A minibinder against a plastocyanin-like domain-containing protein from Janthinobacterium

The target, a Janthinobacterium plastocyanin-like domain-containing protein: MALAIAQRKIADKPLTVRIKQHDTITLDWTTDEIVNIHLHGYDQLLTVKPGETNAMRINAAVQGRFPVSAHGYGAQAEGKGKQHKHHRETPLMYLEVLPR

The starting binder, of 93 residues: MLPGAEPLYAYFFFSPELGADVEVYVLRKGDKRAIYVVVEEDGELLGPFPLWEDFEKLLEENEIPEEVLEKVKEVVGEENLKEMEEDIREMLR

Co-folded model of the target and the binder:
Amino acid sequence: MALAIAQRKIADKPLTVRIKQHDTITLDWTTDEIVNIHLHGYDQLLTVKPGETNAMRINAAVQGRFPVSAHGYGAQAEGKGKQHKHHRETPLMYLEVLPR
Amino acid sequence: MLPGAEPLYAYFFFSPELGADVEVYVLRKGDKRAIYVVVEEDGELLGPFPLWEDFEKLLEENEIPEEVLEKVKEVVGEENLKEMEEDIREMLR
């Protein structure tokens, strides 16, 4: 499934992707600026760079609702300097894992 | 996260009332299951939630669908809930 980050979002509102428990899904990420993303709960961490497609593979063993959030853009994503200001950012998307 | 605990269910939401992200887990360790709630406000943690009444109120105040509440109760199991609440009430009196 292809997901493109542009201007620090995928859509005007967070997208919800729904799958069934024990499904395997691959999210193919692209971006207009370097970004570190985190799928909470499954703890998938990924750096997405412009001009590359970076795959996130999920074996959906746990039911529920899990956000994908950005942990840094640009210089912050490259590890230049301290990161950790607790500003709430709207998630890029939610992964929802439903019962089979 | 607790060492040796396995998540069976998780539900993440933002609480406008708390001004914070909330992480609801049902965790399993051995034959025991528990509800664990983390509130992400300046690094503060709130959990576990052994009293069902308080957990139910939290979800209702944040307009979480009843389906989530029912799912959490199903996954944690009523026997585990009763056991945890009895232990906590005895400690608090």

The site centres on a target strand running from Gln63 to Pro67, flanked by loops bearing His40, Val62 and Arg88. The binder lays its first strand alongside, with backbone hydrogen bonds from its Ala10 to target Gln63 and Arg65, and from its Phe12 to target Arg65. Side chains between binder Pro7 and Phe14 pack around this pairing. Further out, binder Asp21 forms a salt bridge with target Arg88, and binder Lys71 hydrogen-bonds to target Gln63.

Nothing here is measured: structures and effects on binding alike are a model's predictions. Each step starts from the running best and is compared with it.

1. Following the change of binder phenylalanine 55 to leucine, the complex is predicted to be less stable. Phe55, in the first helix, has no steady contact with the target, yet the variant cannot be placed with confidence. The aromatic ring may support the binder's own fold better than the smaller leucine does. The starting design remains the running best.

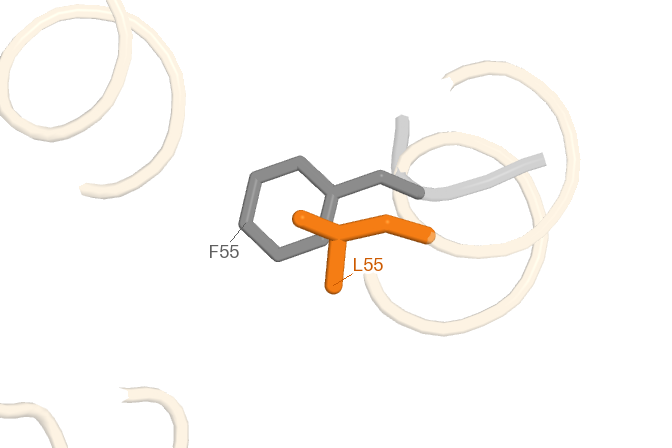
Phenylalanine 55 to leucine, with no target residue near enough to draw; close-ups show the old side chain in gray, the new in orange and any target residues in blue. Only one of the repeated predictions is pictured each time, with dashes for its possible hydrogen bonds; the description keeps to bonds found in a majority of the models.

2. Changing binder tyrosine 9 to tryptophan greatly weakens predicted binding. Tyr9, on the first strand, rests against target Gln63 and Gly64, whereas the tryptophan variant has no reliable docked position. Glycine leaves the backbone exposed for a ring to lie on, and the larger indole perhaps fits that surface poorly. Tyr9 stays.

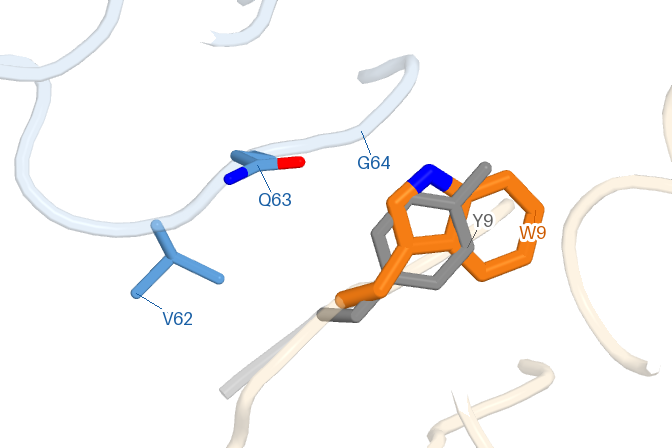
Tyrosine 9 to tryptophan, beside target Val62, Gln63 and Gly64.

3. All told, the variant with binder alanine 20 changed to glycine is expected to bind far more weakly. Ala20, in the second strand, makes no lasting target contact, and with glycine the arrangement of the complex becomes uncertain. Glycine's backbone freedom may loosen the strand. The change is dropped.

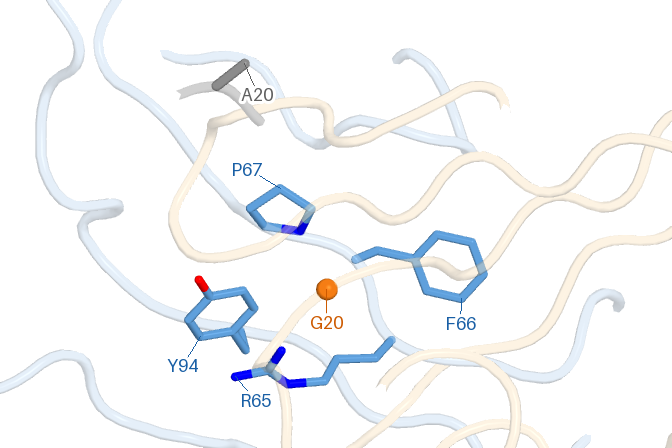
Alanine 20 to glycine, overlaid on the earlier design's pose, with target Arg65, Phe66, Pro67 and Tyr94.

4. For binder leucine 51 to asparagine together with glutamate 67 to aspartate, the model expects binding to rise. Neither position, in a loop and the second helix respectively, engages the target steadily before or after, and the hydrogen bond from binder Lys71 to target Gln63 disappears. The contacts do not explain the gain, and neither change can be credited alone. Both enter the running best.

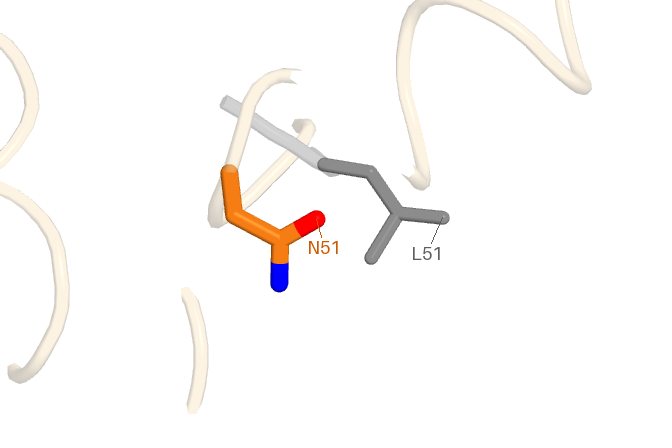
Leucine 51 to asparagine, with no target residue within drawing distance.

5. With binder alanine 10 changed to glutamate and aspartate 21 to lysine, predicted affinity decreases sharply. Ala10 pairs with the target backbone and nestles against target Phe66, while Asp21, on the second strand, now only brushes target Arg88. The variant finds no convincing position. A carboxylate beside an aromatic ring, or a lysine facing an arginine, could be responsible. Neither change is kept.

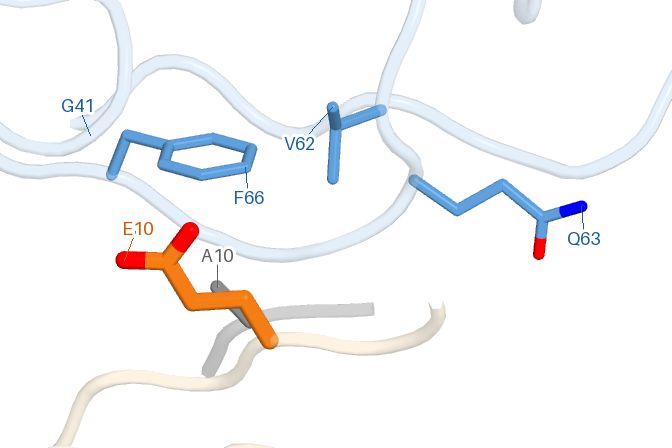
Alanine 10 to glutamate, superimposed on the earlier pose, with target Gly41, Val62, Gln63 and Phe66.

6. Per the model, binding moves steeply downward after binder glutamate 41 changes to arginine. Glu41 sits in a loop and grazes target His40; with arginine, the binder's placement is unreliable. A longer, positive side chain may suit this histidine-rich edge poorly. Glu41 is retained.

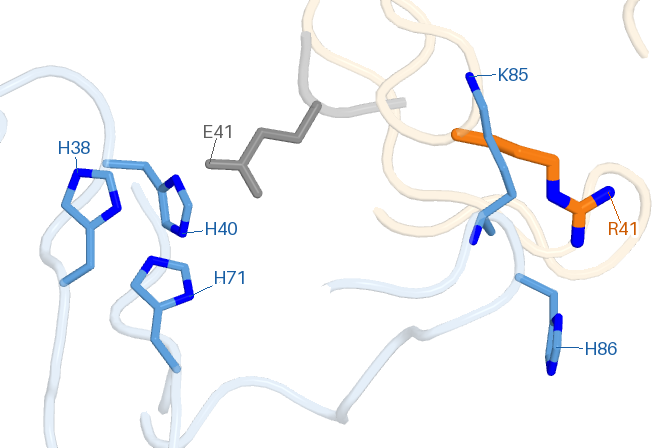
Glutamate 41 to arginine, laid onto the earlier pose, with target His38, His40, His71, Lys85 and His86.

7. Following the changes of binder alanine 10 to tyrosine and aspartate 21 to asparagine, the modelled complex is less stable. Tyr10 keeps the backbone bonds and extends its packing from target Phe66 to Arg65 and Pro67. Asn21 skims target Glu89 instead of Arg88. Meanwhile, binder Phe12 leaves target His40 and Phe66 for Pro91 and Tyr94. The tyrosine may crowd Phe12 out of its seat, though the lost charge could also matter. Both changes are discarded.

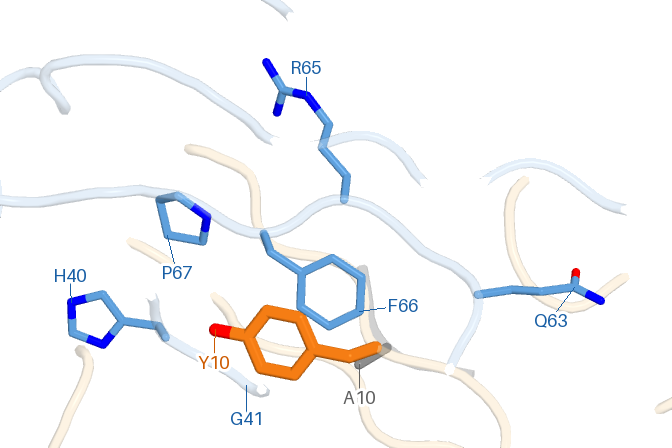
Alanine 10 to tyrosine, among target His40, Gly41, Gln63, Arg65, Phe66 and Pro67.

8. Changing binder glutamate 41 to isoleucine weakens computed binding severely. The glancing contact with target His40 gives way to a complex that cannot be confidently modelled. Since a positive and a nonpolar replacement both fare badly, the carboxylate itself may be useful, either near the histidines or within the binder's loop. The running best stands.

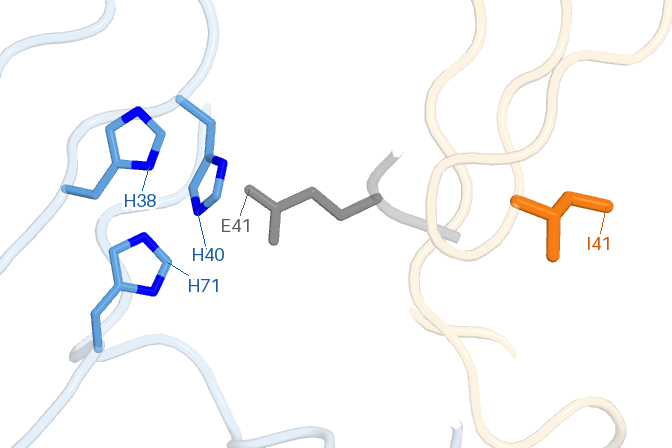
Glutamate 41 to isoleucine, overlaid on the earlier pose, with target His38, His40 and His71.

9. All told, the variant with binder glutamate 23 changed to glutamine is predicted to bind more strongly. This second-strand position has no persistent target contact in either form, so the contacts offer no explanation. Glutamine removes a negative charge while preserving size, which might ease repulsion or favor the strand. Gln23 is carried forward.

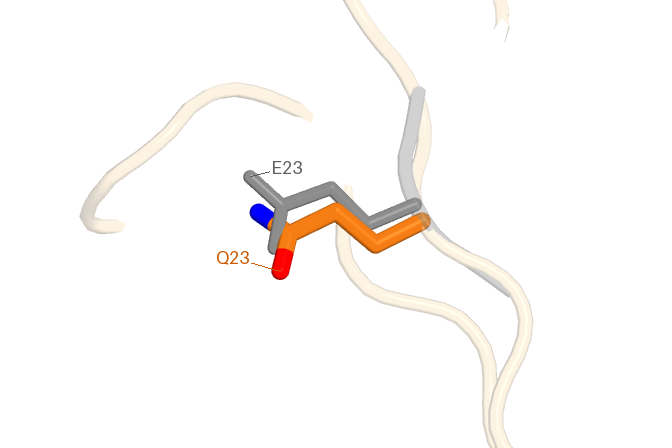
Glutamate 23 to glutamine, with no target residue close enough to show.

10. For binder glutamate 41 to arginine, now in the presence of Gln23, the model expects binding to fall a long way. Glu41 here lightly touches target His38 as well as His40, and the arginine variant again lacks a trustworthy placement. The repeat on a different background strengthens the case for glutamate, which stays.

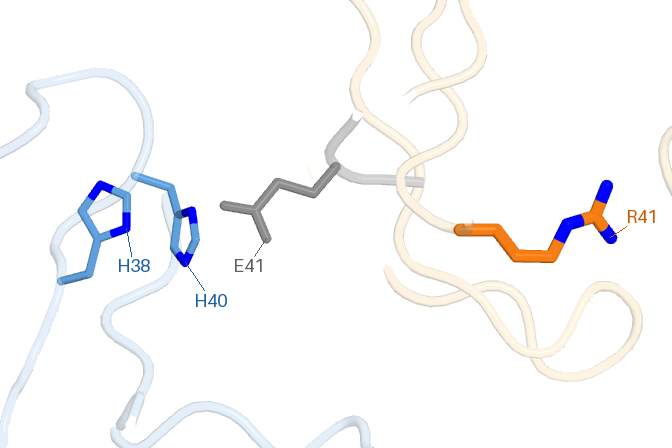
Glutamate 41 to arginine, superimposed on the earlier pose, beside target His38 and His40.

11. When binder leucine 8 changes to tyrosine, affinity is expected to decrease greatly. Both residues, on the first strand, make only marginal contact with target Val62 and Gln63. The contacts leave the loss unexplained; possibly the binder's own packing accommodates leucine better than a rigid, hydroxyl-bearing ring. Leu8 is kept.

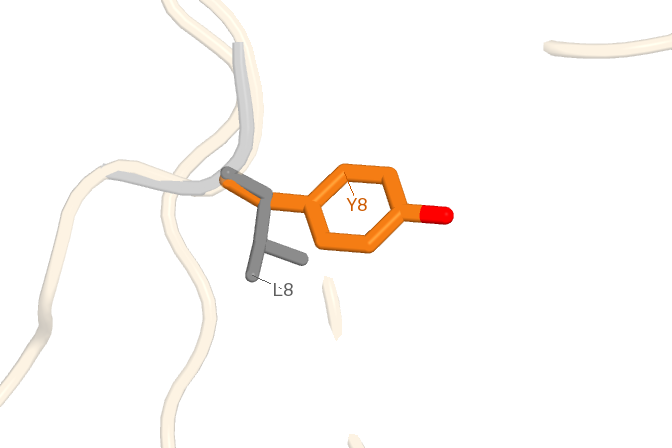
Leucine 8 to tyrosine, with no target residue near enough to be drawn.

12. Per the model, changing binder lysine 73 to arginine moves binding far below that of the running best. Lys73, in the second helix, has no stable contact with the target, and the variant's docking is uncertain. The charge is conserved, and no interface contact accounts for the drop. Lys73 remains.

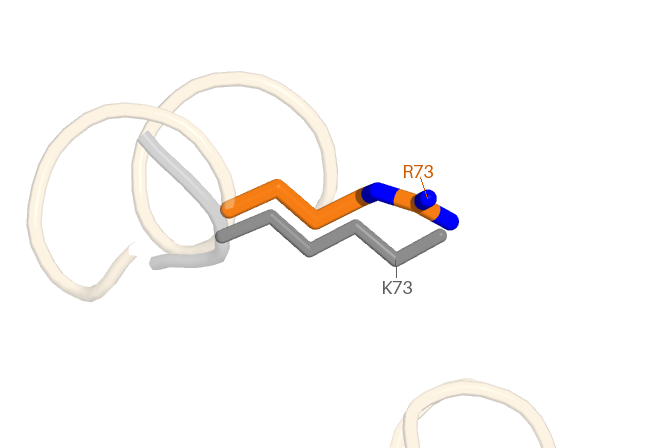
Lysine 73 to arginine, with the target too distant to draw.

13. Following the change of binder phenylalanine 12 to tryptophan, the complex is computed to be less stable. Phe12, on the first strand, packs against target His40, Gly41, Arg65, Phe66 and Pro67. Trp12 preserves the hydrogen bonding to Arg65 and most of that packing but loses Gly41, while binder Glu41 gains a hydrogen bond to target His40. The larger ring seems to fit less well, despite the added bond. Phe12 is retained.

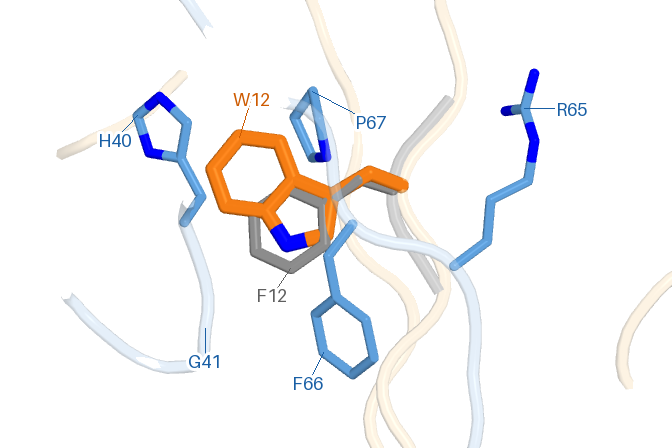
Phenylalanine 12 to tryptophan, with target His40, Gly41, Arg65, Phe66 and Pro67.

14. Changing binder tyrosine 25 to tryptophan improves predicted binding. Tyr25, on the second strand, makes no sustained target contact, whereas Trp25 just reaches target Gly41. The broader indole may cover a little more surface at the rim of the site, although so faint a contact is a tentative explanation. Trp25 joins the running best.

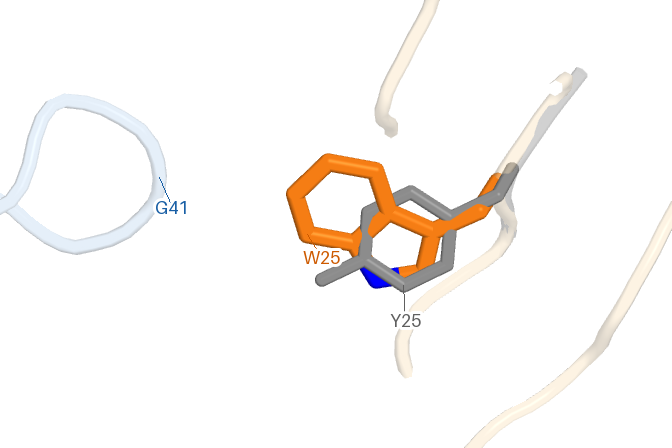
Tyrosine 25 to tryptophan, beside target Gly41.

15. All told, the variant with binder proline 16 changed to glutamate is modelled as binding much more weakly. Neither residue holds a contact with the target, so the cause is probably indirect. Proline restricts the backbone and may help shape the loop that follows the pairing strand. The change is set aside.

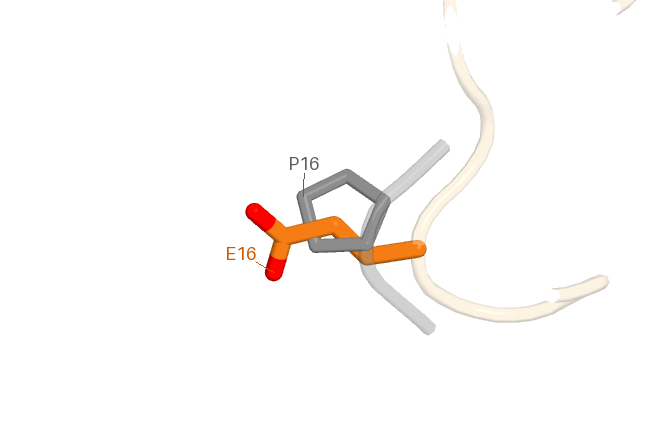
Proline 16 to glutamate, with no target residue in drawing range.

16. For binder arginine 89 to lysine, the model expects binding to hold at about the same level. The position lies in the third helix and has no steady target contact with either side chain, consistent with little effect from exchanging one positive residue for another. The running best keeps Arg89.

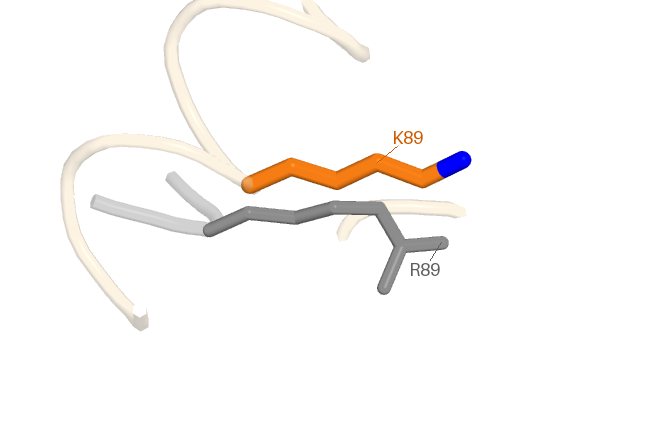
Arginine 89 to lysine, with no target residue close enough to appear.

17. With binder leucine 45 changed to tyrosine and lysine 73 to arginine, predicted affinity decreases steeply. Neither the loop position 45 nor the helical position 73 engages the target consistently before or after, so the contacts give no reason. Arg73 alone was very unfavorable in step 12 and may be so here, while the effect of Tyr45 is not isolated. Neither is adopted.

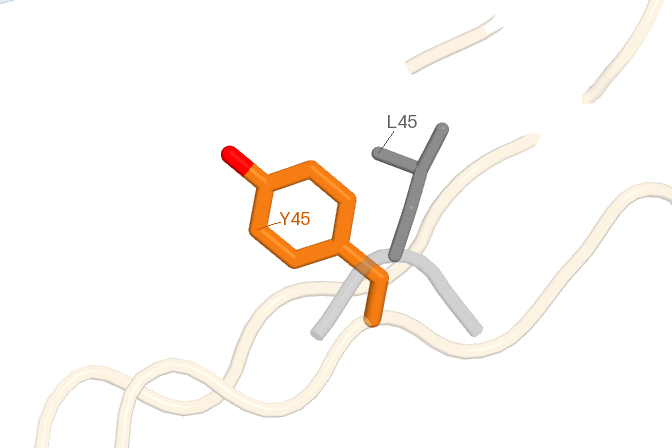
Leucine 45 to tyrosine, with no target residue near enough to show.

The best design overall comes from step 14: MLPGAEPLYAYFFFSPELGADVQVWVLRKGDKRAIYVVVEEDGELLGPFPNWEDFEKLLEENEIPEDVLEKVKEVVGEENLKEMEEDIREMLR

It combines leucine 51 to asparagine, glutamate 67 to aspartate, glutamate 23 to glutamine and tyrosine 25 to tryptophan. It is predicted to bind far better than the starting design, and its interface is modelled with confidence.

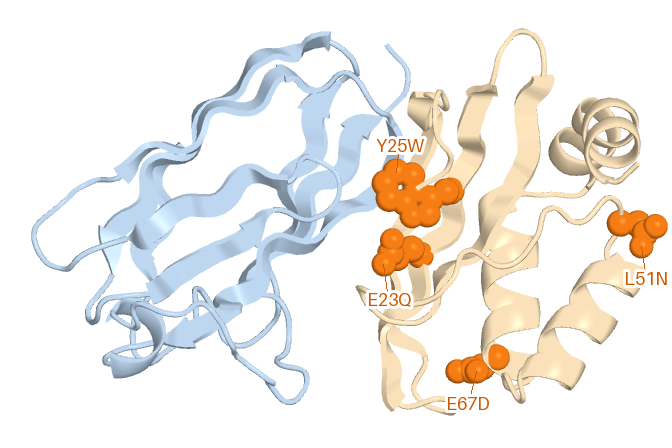
The whole final complex, with the target in pale blue, the binder in pale orange and side chains that differ from the start as orange spheres.

Against this target, the predictions favor a binder strand that pairs with the backbone of target Gln63 and Arg65 through binder positions 10 and 12. Position 12 prefers phenylalanine to tryptophan, seated against target His40, Gly41, Phe66 and Pro67. Position 10 appears suited to a small alanine, and position 21 to an aspartate, which forms a salt bridge with target Arg88 in the final complex, though these positions were only changed together. Binder Tyr9 is preferred to tryptophan over target Gln63 and Gly64. Binder Pro7, Tyr11 and Phe14, never varied, supply ring packing against target Val62, Arg65 and Arg88 respectively.

Around this core, the predictions favor binder Glu41 near the target's histidines, a neutral Gln23, a broad Trp25, and Asn51 with Asp67 as a pair. They argue against larger side chains along the pairing strand, arginine or isoleucine at binder position 41, and the replacements tried for binder Pro16, Ala20, Phe55 and Lys73, which are costly even though those residues make no steady contact with the target.